Researcher: The target is the probable endolytic peptidoglycan transglycosylase RlpA: MYQFYETGNGSWYGKELHGRATASGERFNMNEYTAAHKYLPFGTIVEVTNINTGKMVTARINDRGPFRHGRVLDLSSKAFSAIANTSQGVIPMEIRIVSYPQLSTQ

The starting nanobody is: QVQLVESGGGLVQAEGSLRLSCLVSGDYFEMALLGWYRQAPGKQREFVARIFGEDYIEYADSVRGRFTISKDNSKKTLYLQMGSLQPEDTAVYYCRLLFLGDYWGQGTQVTVSS

This is the structural model for those sequences.
């Protein structure tokens, strides 16, 4: 069982953000399994559960945010679509840590 | 149920190359965090490389520049191309899959002779 981290409401990136730079320096690709989180290190892999349905997806943290009140995670369109219809907009999410980055020091 | 089968290990001379494969049976290969670990005799298992999605890759310092991790989603196969092999790379190499659990292969022996 993965380590529980957080619960809260989360949403997804709009398609208009595709190709824009993220806080990690990567370009946002709506077709990859990625997410934004305020604090988790870039490269962290999380398991995200839609609390209403129990559906799960895995995503990699590569961006900062959401900074809106009451929000804990924004998923890529691909990741969100694995656990909800994008028309729902906002869903309650449970976040568990699959793995922190294993990056070596330079 | 997920099963992982490594292959491609063997005996190789220093400065040589090997390519390891890990065939994954079961679902969810594409969404998994996939990796290679190794364990030399008398030592703890250590991280070698891992890949998530299409191109997010991490390497241990000891192998950076010499090893290349890759995968083929259609074949459900994870690869490790090992180059410039040294005796210190001698170990049992394990494939690992993280998705809805934590799964390990049985390992494949790599022996690098000087």
């Amino acid at each position: 069982m993965y380590q529980f981290y957080e619960t809260g409401n989360g949403s997804w990136y709009g398609k208009e953000l595709h190709g824009r730079a993220t806080a990690s320096g990567e370009r946002f690709n709506m077709n990859e399994y990625t997410a934004a989180h305020k604090y988790l290190p870039f490269g962290t892999i999380v398991e995200v559960t839609n609390i209403n349905t129990g559906k799960m997806v895995t995503a990699r943290i590569n961006d900062r945010g959401p900074f809106r009140h009451g929000r804990v995670l924004d998923l890529s369109s691909k990741a969100f679509s694995a656990i909800a219809n994008t028309s729902q907009g906002v869903i309650p999410m449970e976040i568990r840590i699959v793995s922190y980055p294993q990056l070596s020091t330079q | 149920q997920v099963q992982l089968v490594e292959s491609g290990g063997g005996l190789v001379q220093a400065e040589g190359s090997l390519r390891l494969s890990c065939l994954v049976s079961g679902d969810y290969f594409e969404m998994a965090l996939l990796g290679w670990y190794r364990q030399a005799p008398g030592k703890q298992r250590e991280f070698v490389a891992r890949i998530f999605g299409e191109d997010y890759i991490e390497y241990a310092d000891s192998v950076r520049g010499r090893f290349t991790i890759s995968k083929d989603n259609s074949k459900k196969t994870l690869y490790l191309q090992m180059g410039s092999l040294q005796p210190e790379d001698t170990a049992v190499y394990y494939c690992r899959l993280l998705f809805l659990g934590d799964y390990w292969g049985q390992g494949t022996q790599v022996t690098v002779s000087s």

Modeller: All structures and binding effects here are computed rather than measured, and may be mistaken.

Researcher: Numbering each chain sequentially, what do the binder substitutions p.Leu33Arg, p.Arg50Pro and p.Phe52Gln do to binding?

Modeller: Predicted binding falls sharply. Originally, Leu33 rests on target Ile45, Arg50 hydrogen-bonds to target Ser99 and Tyr100, and Phe52 touches target Tyr33, Ile45, Thr58, Ala59 and Arg60. The candidate has no reliable pose, perhaps because it sacrifices both hydrophobic packing and hydrogen bonds. The starting design remains our template, the best so far.

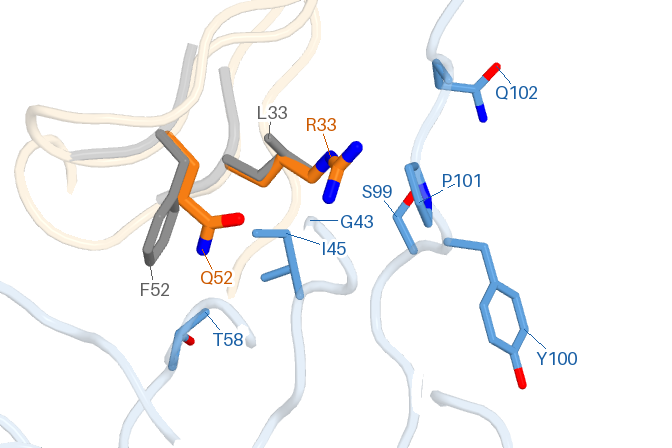
Binder p.Phe52Gln and p.Leu33Arg are overlaid on the earlier pose, old side chains gray and new orange, with target residues including Ile45 and Thr58 blue. These views use one predicted model apiece and draw its polar contacts as dashes; some don't hold up in repeat predictions, and the text doesn't count them.

Researcher: Tell me if p.Glu54Ile with p.Phe99Val compromises binding.

Modeller: It doesn't; predicted binding strengthens greatly, making this the template. Ile54 keeps contact with target Glu32 and adds a backbone hydrogen bond, plausibly also relieving repulsion between two acids. Val99 retains the backbone bond to target Tyr2 but leaves target Thr58, which binder Met31 now touches. Either substitution could be responsible.

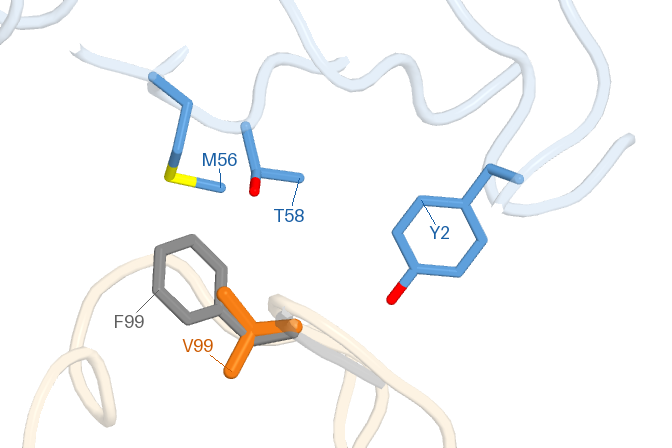
Binder p.Phe99Val appears with target Tyr2, Met56 and Thr58.

Researcher: Up, down, or flat: binding after p.Leu33His, p.Phe52His and p.Tyr56His?

Modeller: Far down in the prediction, with no dependable pose. Histidine may be too polar to replace the packing around target Ile45 and Arg60.

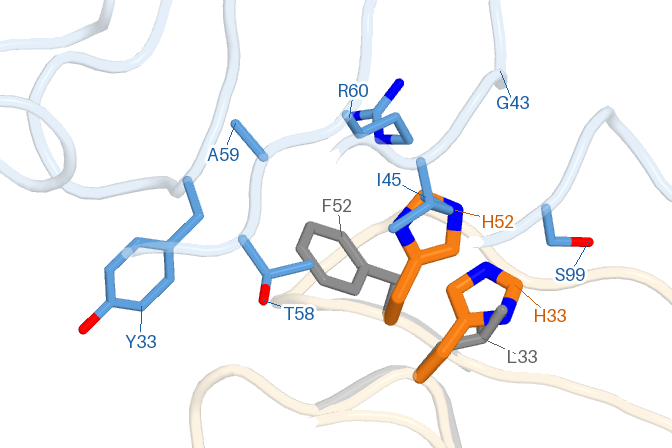
Binder p.Phe52His and p.Leu33His are overlaid on the earlier pose near target Tyr33, Ile45 and Arg60.

Researcher: Identify the impact of p.Phe52Trp with p.Leu98Tyr.

Modeller: Modelled binding drops steeply, and placement becomes uncertain. Phe52 fits against target Ile45 and its neighbours, and Leu98 against target Val98; larger side chains may crowd either site.

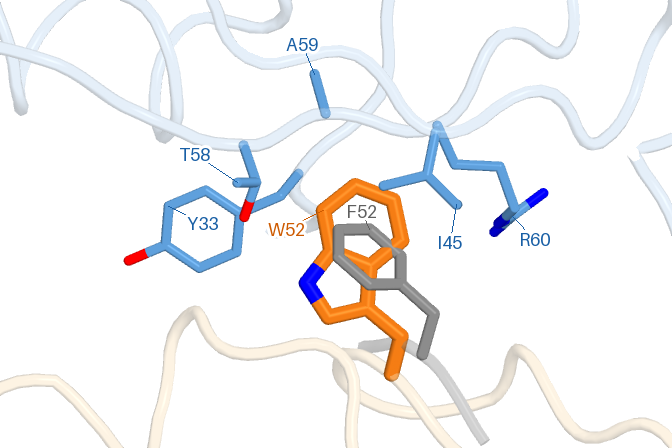
Binder p.Phe52Trp appears with target Tyr33, Ile45 and Arg60.

Researcher: Do p.Tyr56Gln, p.Leu98Tyr and p.Leu100Pro compromise binding?

Modeller: Yes, severely, in a prediction that yields no trustworthy pose. The original residues touch target Arg60, Val98 and Met56, respectively. Proline could also distort the binder backbone where it bonds to target Tyr2.

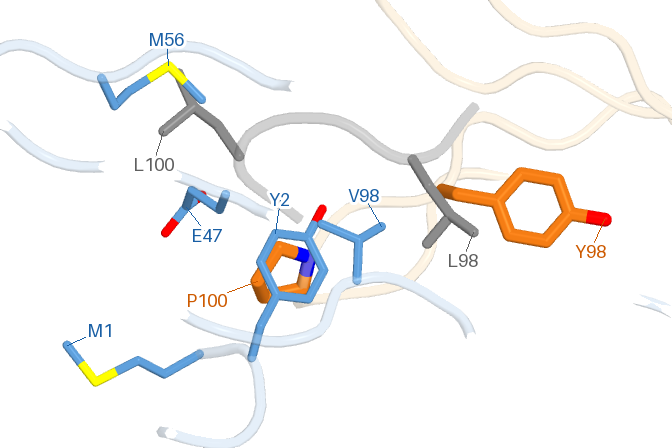
Binder p.Leu100Pro and p.Leu98Tyr are overlaid on the earlier pose near target Tyr2, Met56 and Val98.

Researcher: Up, down, or flat after p.Gly53Lys and p.Tyr56Met?

Modeller: Predicted binding is far down, without a settled pose. Gly53 only grazes target Glu32, yet lysine may not fit there, while methionine removes the ring lying against target Arg60.

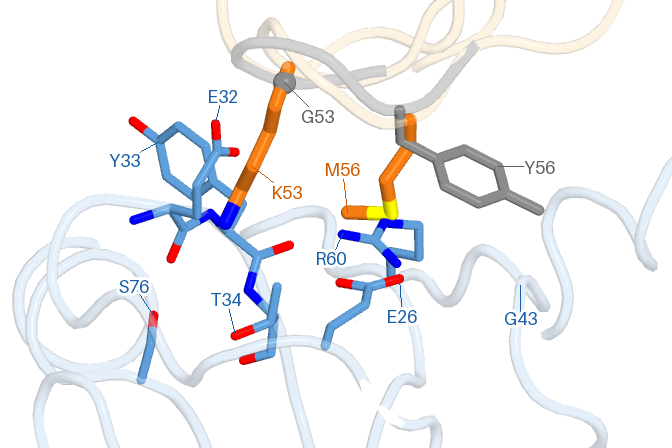
Binder p.Tyr56Met and p.Gly53Lys are overlaid on the earlier pose near target Glu32 and Arg60.

Researcher: What is the impact of p.Tyr59Arg?

Modeller: Predicted binding increases, and this becomes the template. Neither side chain makes lasting target contact, but binder Arg64 gains hydrogen bonds to the backbone of target Thr105 and Gln106 and rests against the latter. The benefit therefore seems indirect.

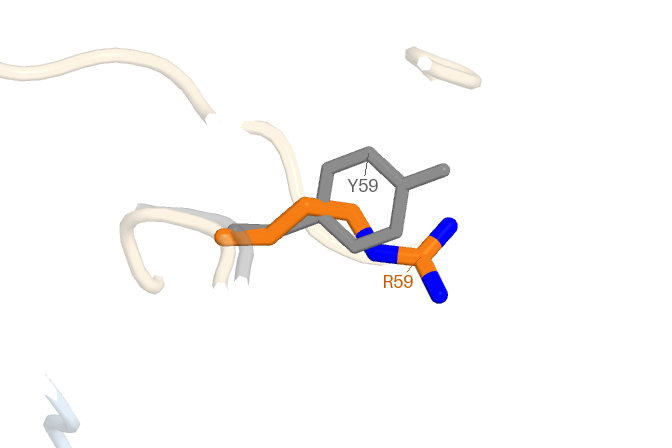
Binder p.Tyr59Arg appears with no target residue close enough to draw.

Researcher: Tell me if p.Glu30Arg with p.Leu98Met compromises binding.

Modeller: Yes, a large loss is predicted. Glu30 leans on target Tyr33 and forms a salt bridge with target Lys78; arginine loses the bridge and most of that packing. Met98 still touches target Val98, so charge reversal is the likelier cause. Hydrogen bonds to target Tyr2 and Gln106 also disappear.

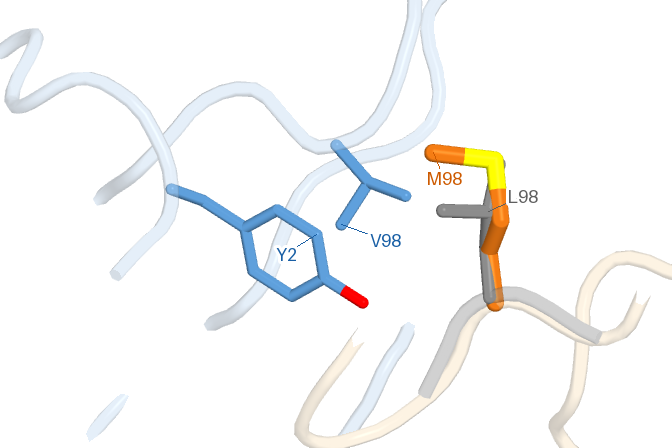
Binder p.Leu98Met appears with target Tyr2 and Val98.

Researcher: Up, down, or flat after p.Leu33Phe?

Modeller: Far down, by prediction. Leucine's contact with target Ile45 gives way to an uncertain pose. Phenylalanine is hydrophobic too, so size and shape probably matter here.

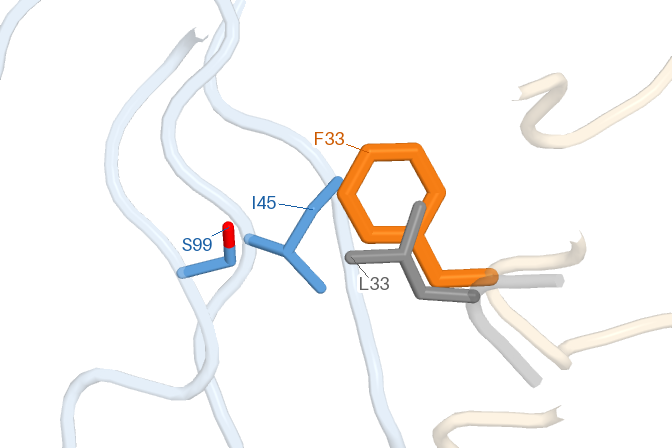
Binder p.Leu33Phe appears with target Ile45 and Ser99.

Researcher: Identify the impact of p.Leu100Ile with p.Gly101Val.

Modeller: Computed binding decreases greatly. Ile100 still meets target Met56, but both positions lose their backbone bonds to target Tyr2, and binder Glu30 and Met31 lose some packing. Side chains that branch close to the backbone may disfavor this loop shape.

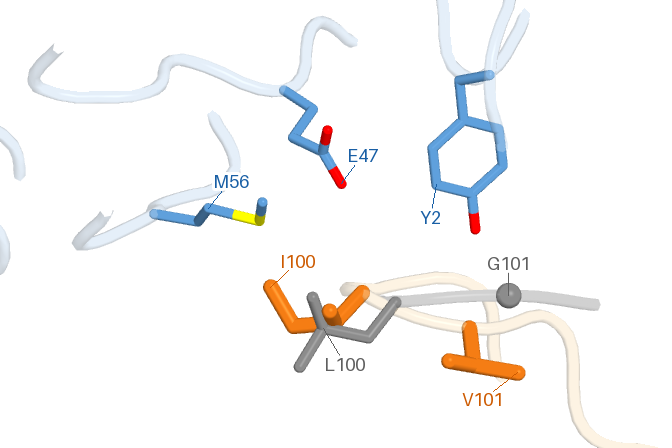
Binder p.Leu100Ile and p.Gly101Val appear with target Tyr2, Glu47 and Met56.

Researcher: Does p.Gly53Asn compromise binding?

Modeller: Yes, predicted binding is much weaker, although asparagine adds hydrogen bonds to target Glu32 and Arg60. Binder Met31 and Phe52 lose packing against target Thr58, and binder Asp55 approaches the similarly charged target Glu26. These shifts may outweigh the new contacts.

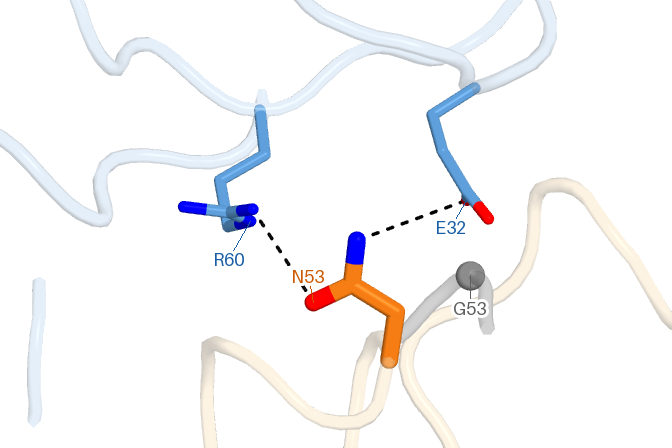
Binder p.Gly53Asn appears with target Glu32 and Arg60.

Researcher: Up, down, or flat after p.Tyr28Glu, p.Phe52Leu and p.Tyr56Asp?

Modeller: Steeply down in the model, with no convincing placement. Tyr28 only brushes target Met56, so losing the two rings around target Arg60 probably matters more.

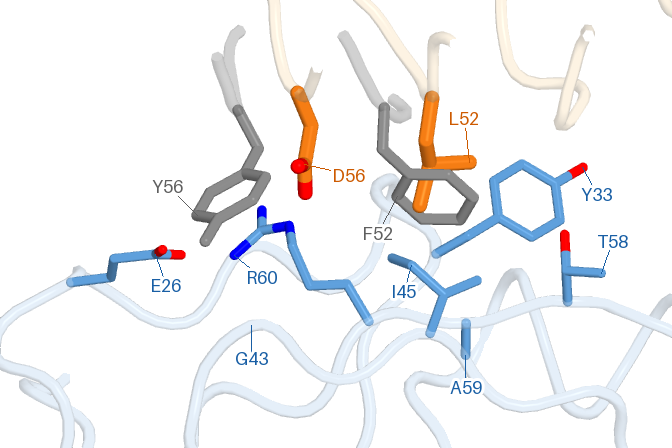
Binder p.Phe52Leu and p.Tyr56Asp appear with target Tyr33, Ile45 and Arg60.

Researcher: How do p.Leu33Arg and p.Leu100Ile affect binding?

Modeller: A large decrease is predicted, and the pose is unresolved. The leucines cover target Ile45 and Met56. Arginine may put charge against a hydrophobic surface, though isoleucine could contribute too.

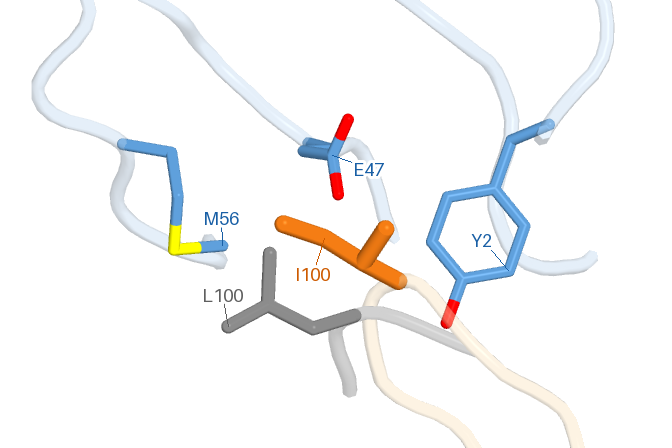
Binder p.Leu100Ile is overlaid on the earlier pose near target Tyr2 and Met56.

Researcher: Tell me if p.Met31Phe compromises binding.

Modeller: Yes, predicted binding weakens. Both side chains touch target Tyr33, Met56, Val57 and Thr58. Binder Arg64 loses its packing against target Gln106, but the contacts don't clearly explain the decline.

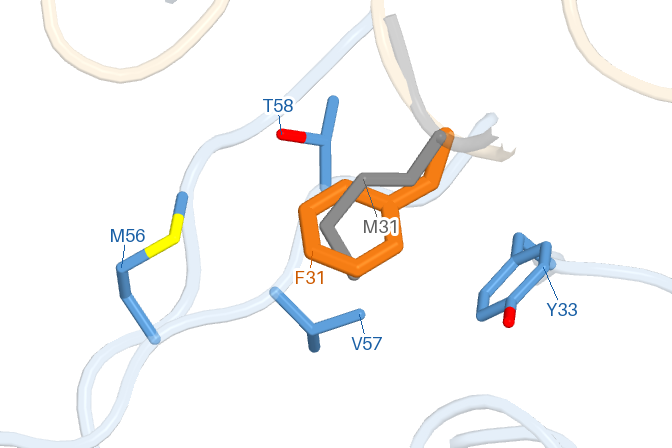
Binder p.Met31Phe appears with target Tyr33, Met56, Val57 and Thr58.

Researcher: Up, down, or flat after p.Glu58Met?

Modeller: Expected binding is far down, with no reliable pose. Glu58 lies against target Gln102 and hydrogen-bonds to its backbone, a polar link that methionine probably cannot replace.

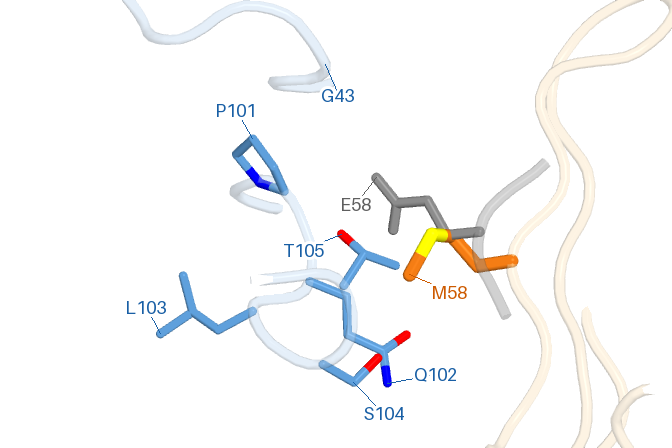
Binder p.Glu58Met appears with target Pro101, Gln102 and Leu103.

Researcher: Identify the impact of p.Ile54Arg, p.Arg59Lys and p.Leu100Lys.

Modeller: Predicted binding increases, and this candidate becomes the template. Where Ile54 simply touches target Glu32, Arg54 forms a salt bridge and a backbone hydrogen bond, and binder Asp55 no longer sits close to that acid. Lys59 grazes target Ser104, Lys100 preserves the contacts with target Tyr2 and Met56, and binder Arg64 loses its bond to target Gln106. Better charge pairing is a plausible cause, though no substitution is isolated.

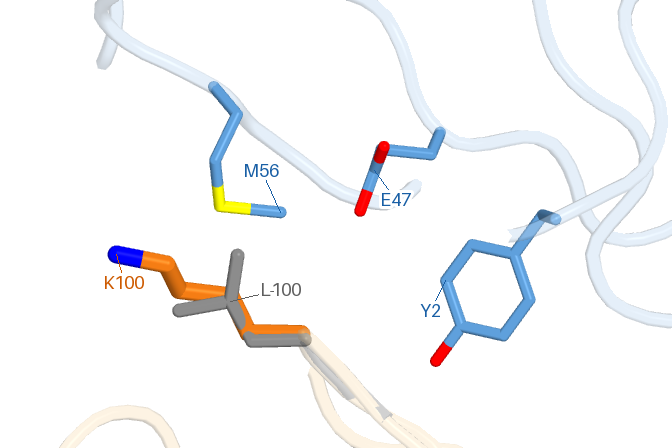
Binder p.Leu100Lys appears with target Tyr2, Glu47 and Met56.

Researcher: Does p.Leu33Pro with p.Tyr56Arg compromise binding?

Modeller: Yes, modelled binding suffers heavily, leaving no credible pose. Proline may disturb the backbone facing target Ile45, while arginine replaces a ring against target Gly43 and Arg60 and could repel the latter.

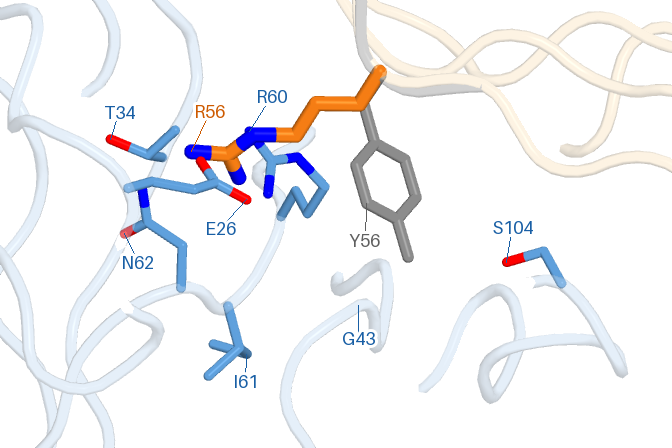
Binder p.Tyr56Arg is overlaid on the earlier pose near target Gly43 and Arg60.

Researcher: Which design is best overall?

Modeller: The one carrying p.Glu54Arg, p.Tyr59Lys, p.Phe99Val and p.Leu100Lys relative to the start. It has a confidently modelled interface and much stronger predicted binding: QVQLVESGGGLVQAEGSLRLSCLVSGDYFEMALLGWYRQAPGKQREFVARIFGRDYIEKADSVRGRFTISKDNSKKTLYLQMGSLQPEDTAVYYCRLLVKGDYWGQGTQVTVSS

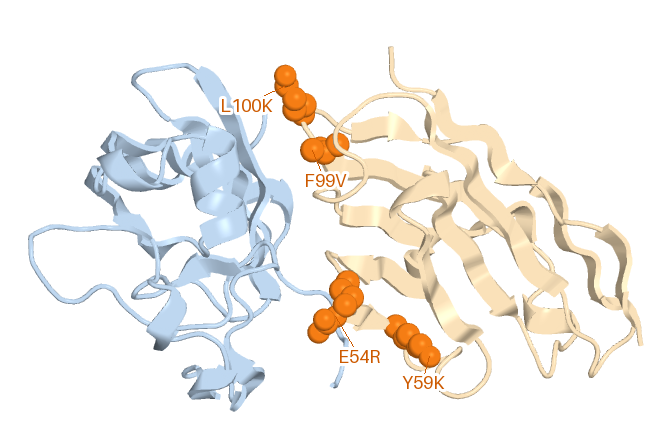
The final complex shows the target pale blue and the binder pale orange, with changed side chains as orange spheres.

Researcher: What does this target want from a binder?

Modeller: The predictions favor closely fitted hydrophobic packing: binder Met31, Leu33 and Phe52 over the target's Tyr33, Ile45 and Thr58 patch, binder Tyr56 against target Arg60, and binder Leu98 against target Val98. Phenylalanine fares worse at binder positions 31 and 33, whereas the evidence for 52, 56 and 98 comes only from combined substitutions.

Around that patch, they favor complementary polar groups: binder Glu30 opposite target Lys78, binder Arg54 opposite target Glu32, and binder Arg50 and Glu58 bonding along target Ser99 to Gln102. They also favor glycine at binder position 53, and a backbone at 99 to 101 that can bond to target Tyr2. They argue against extra bulk or charge in the central patch, proline at contact positions, and new hydrogen bonds that come at the expense of existing packing.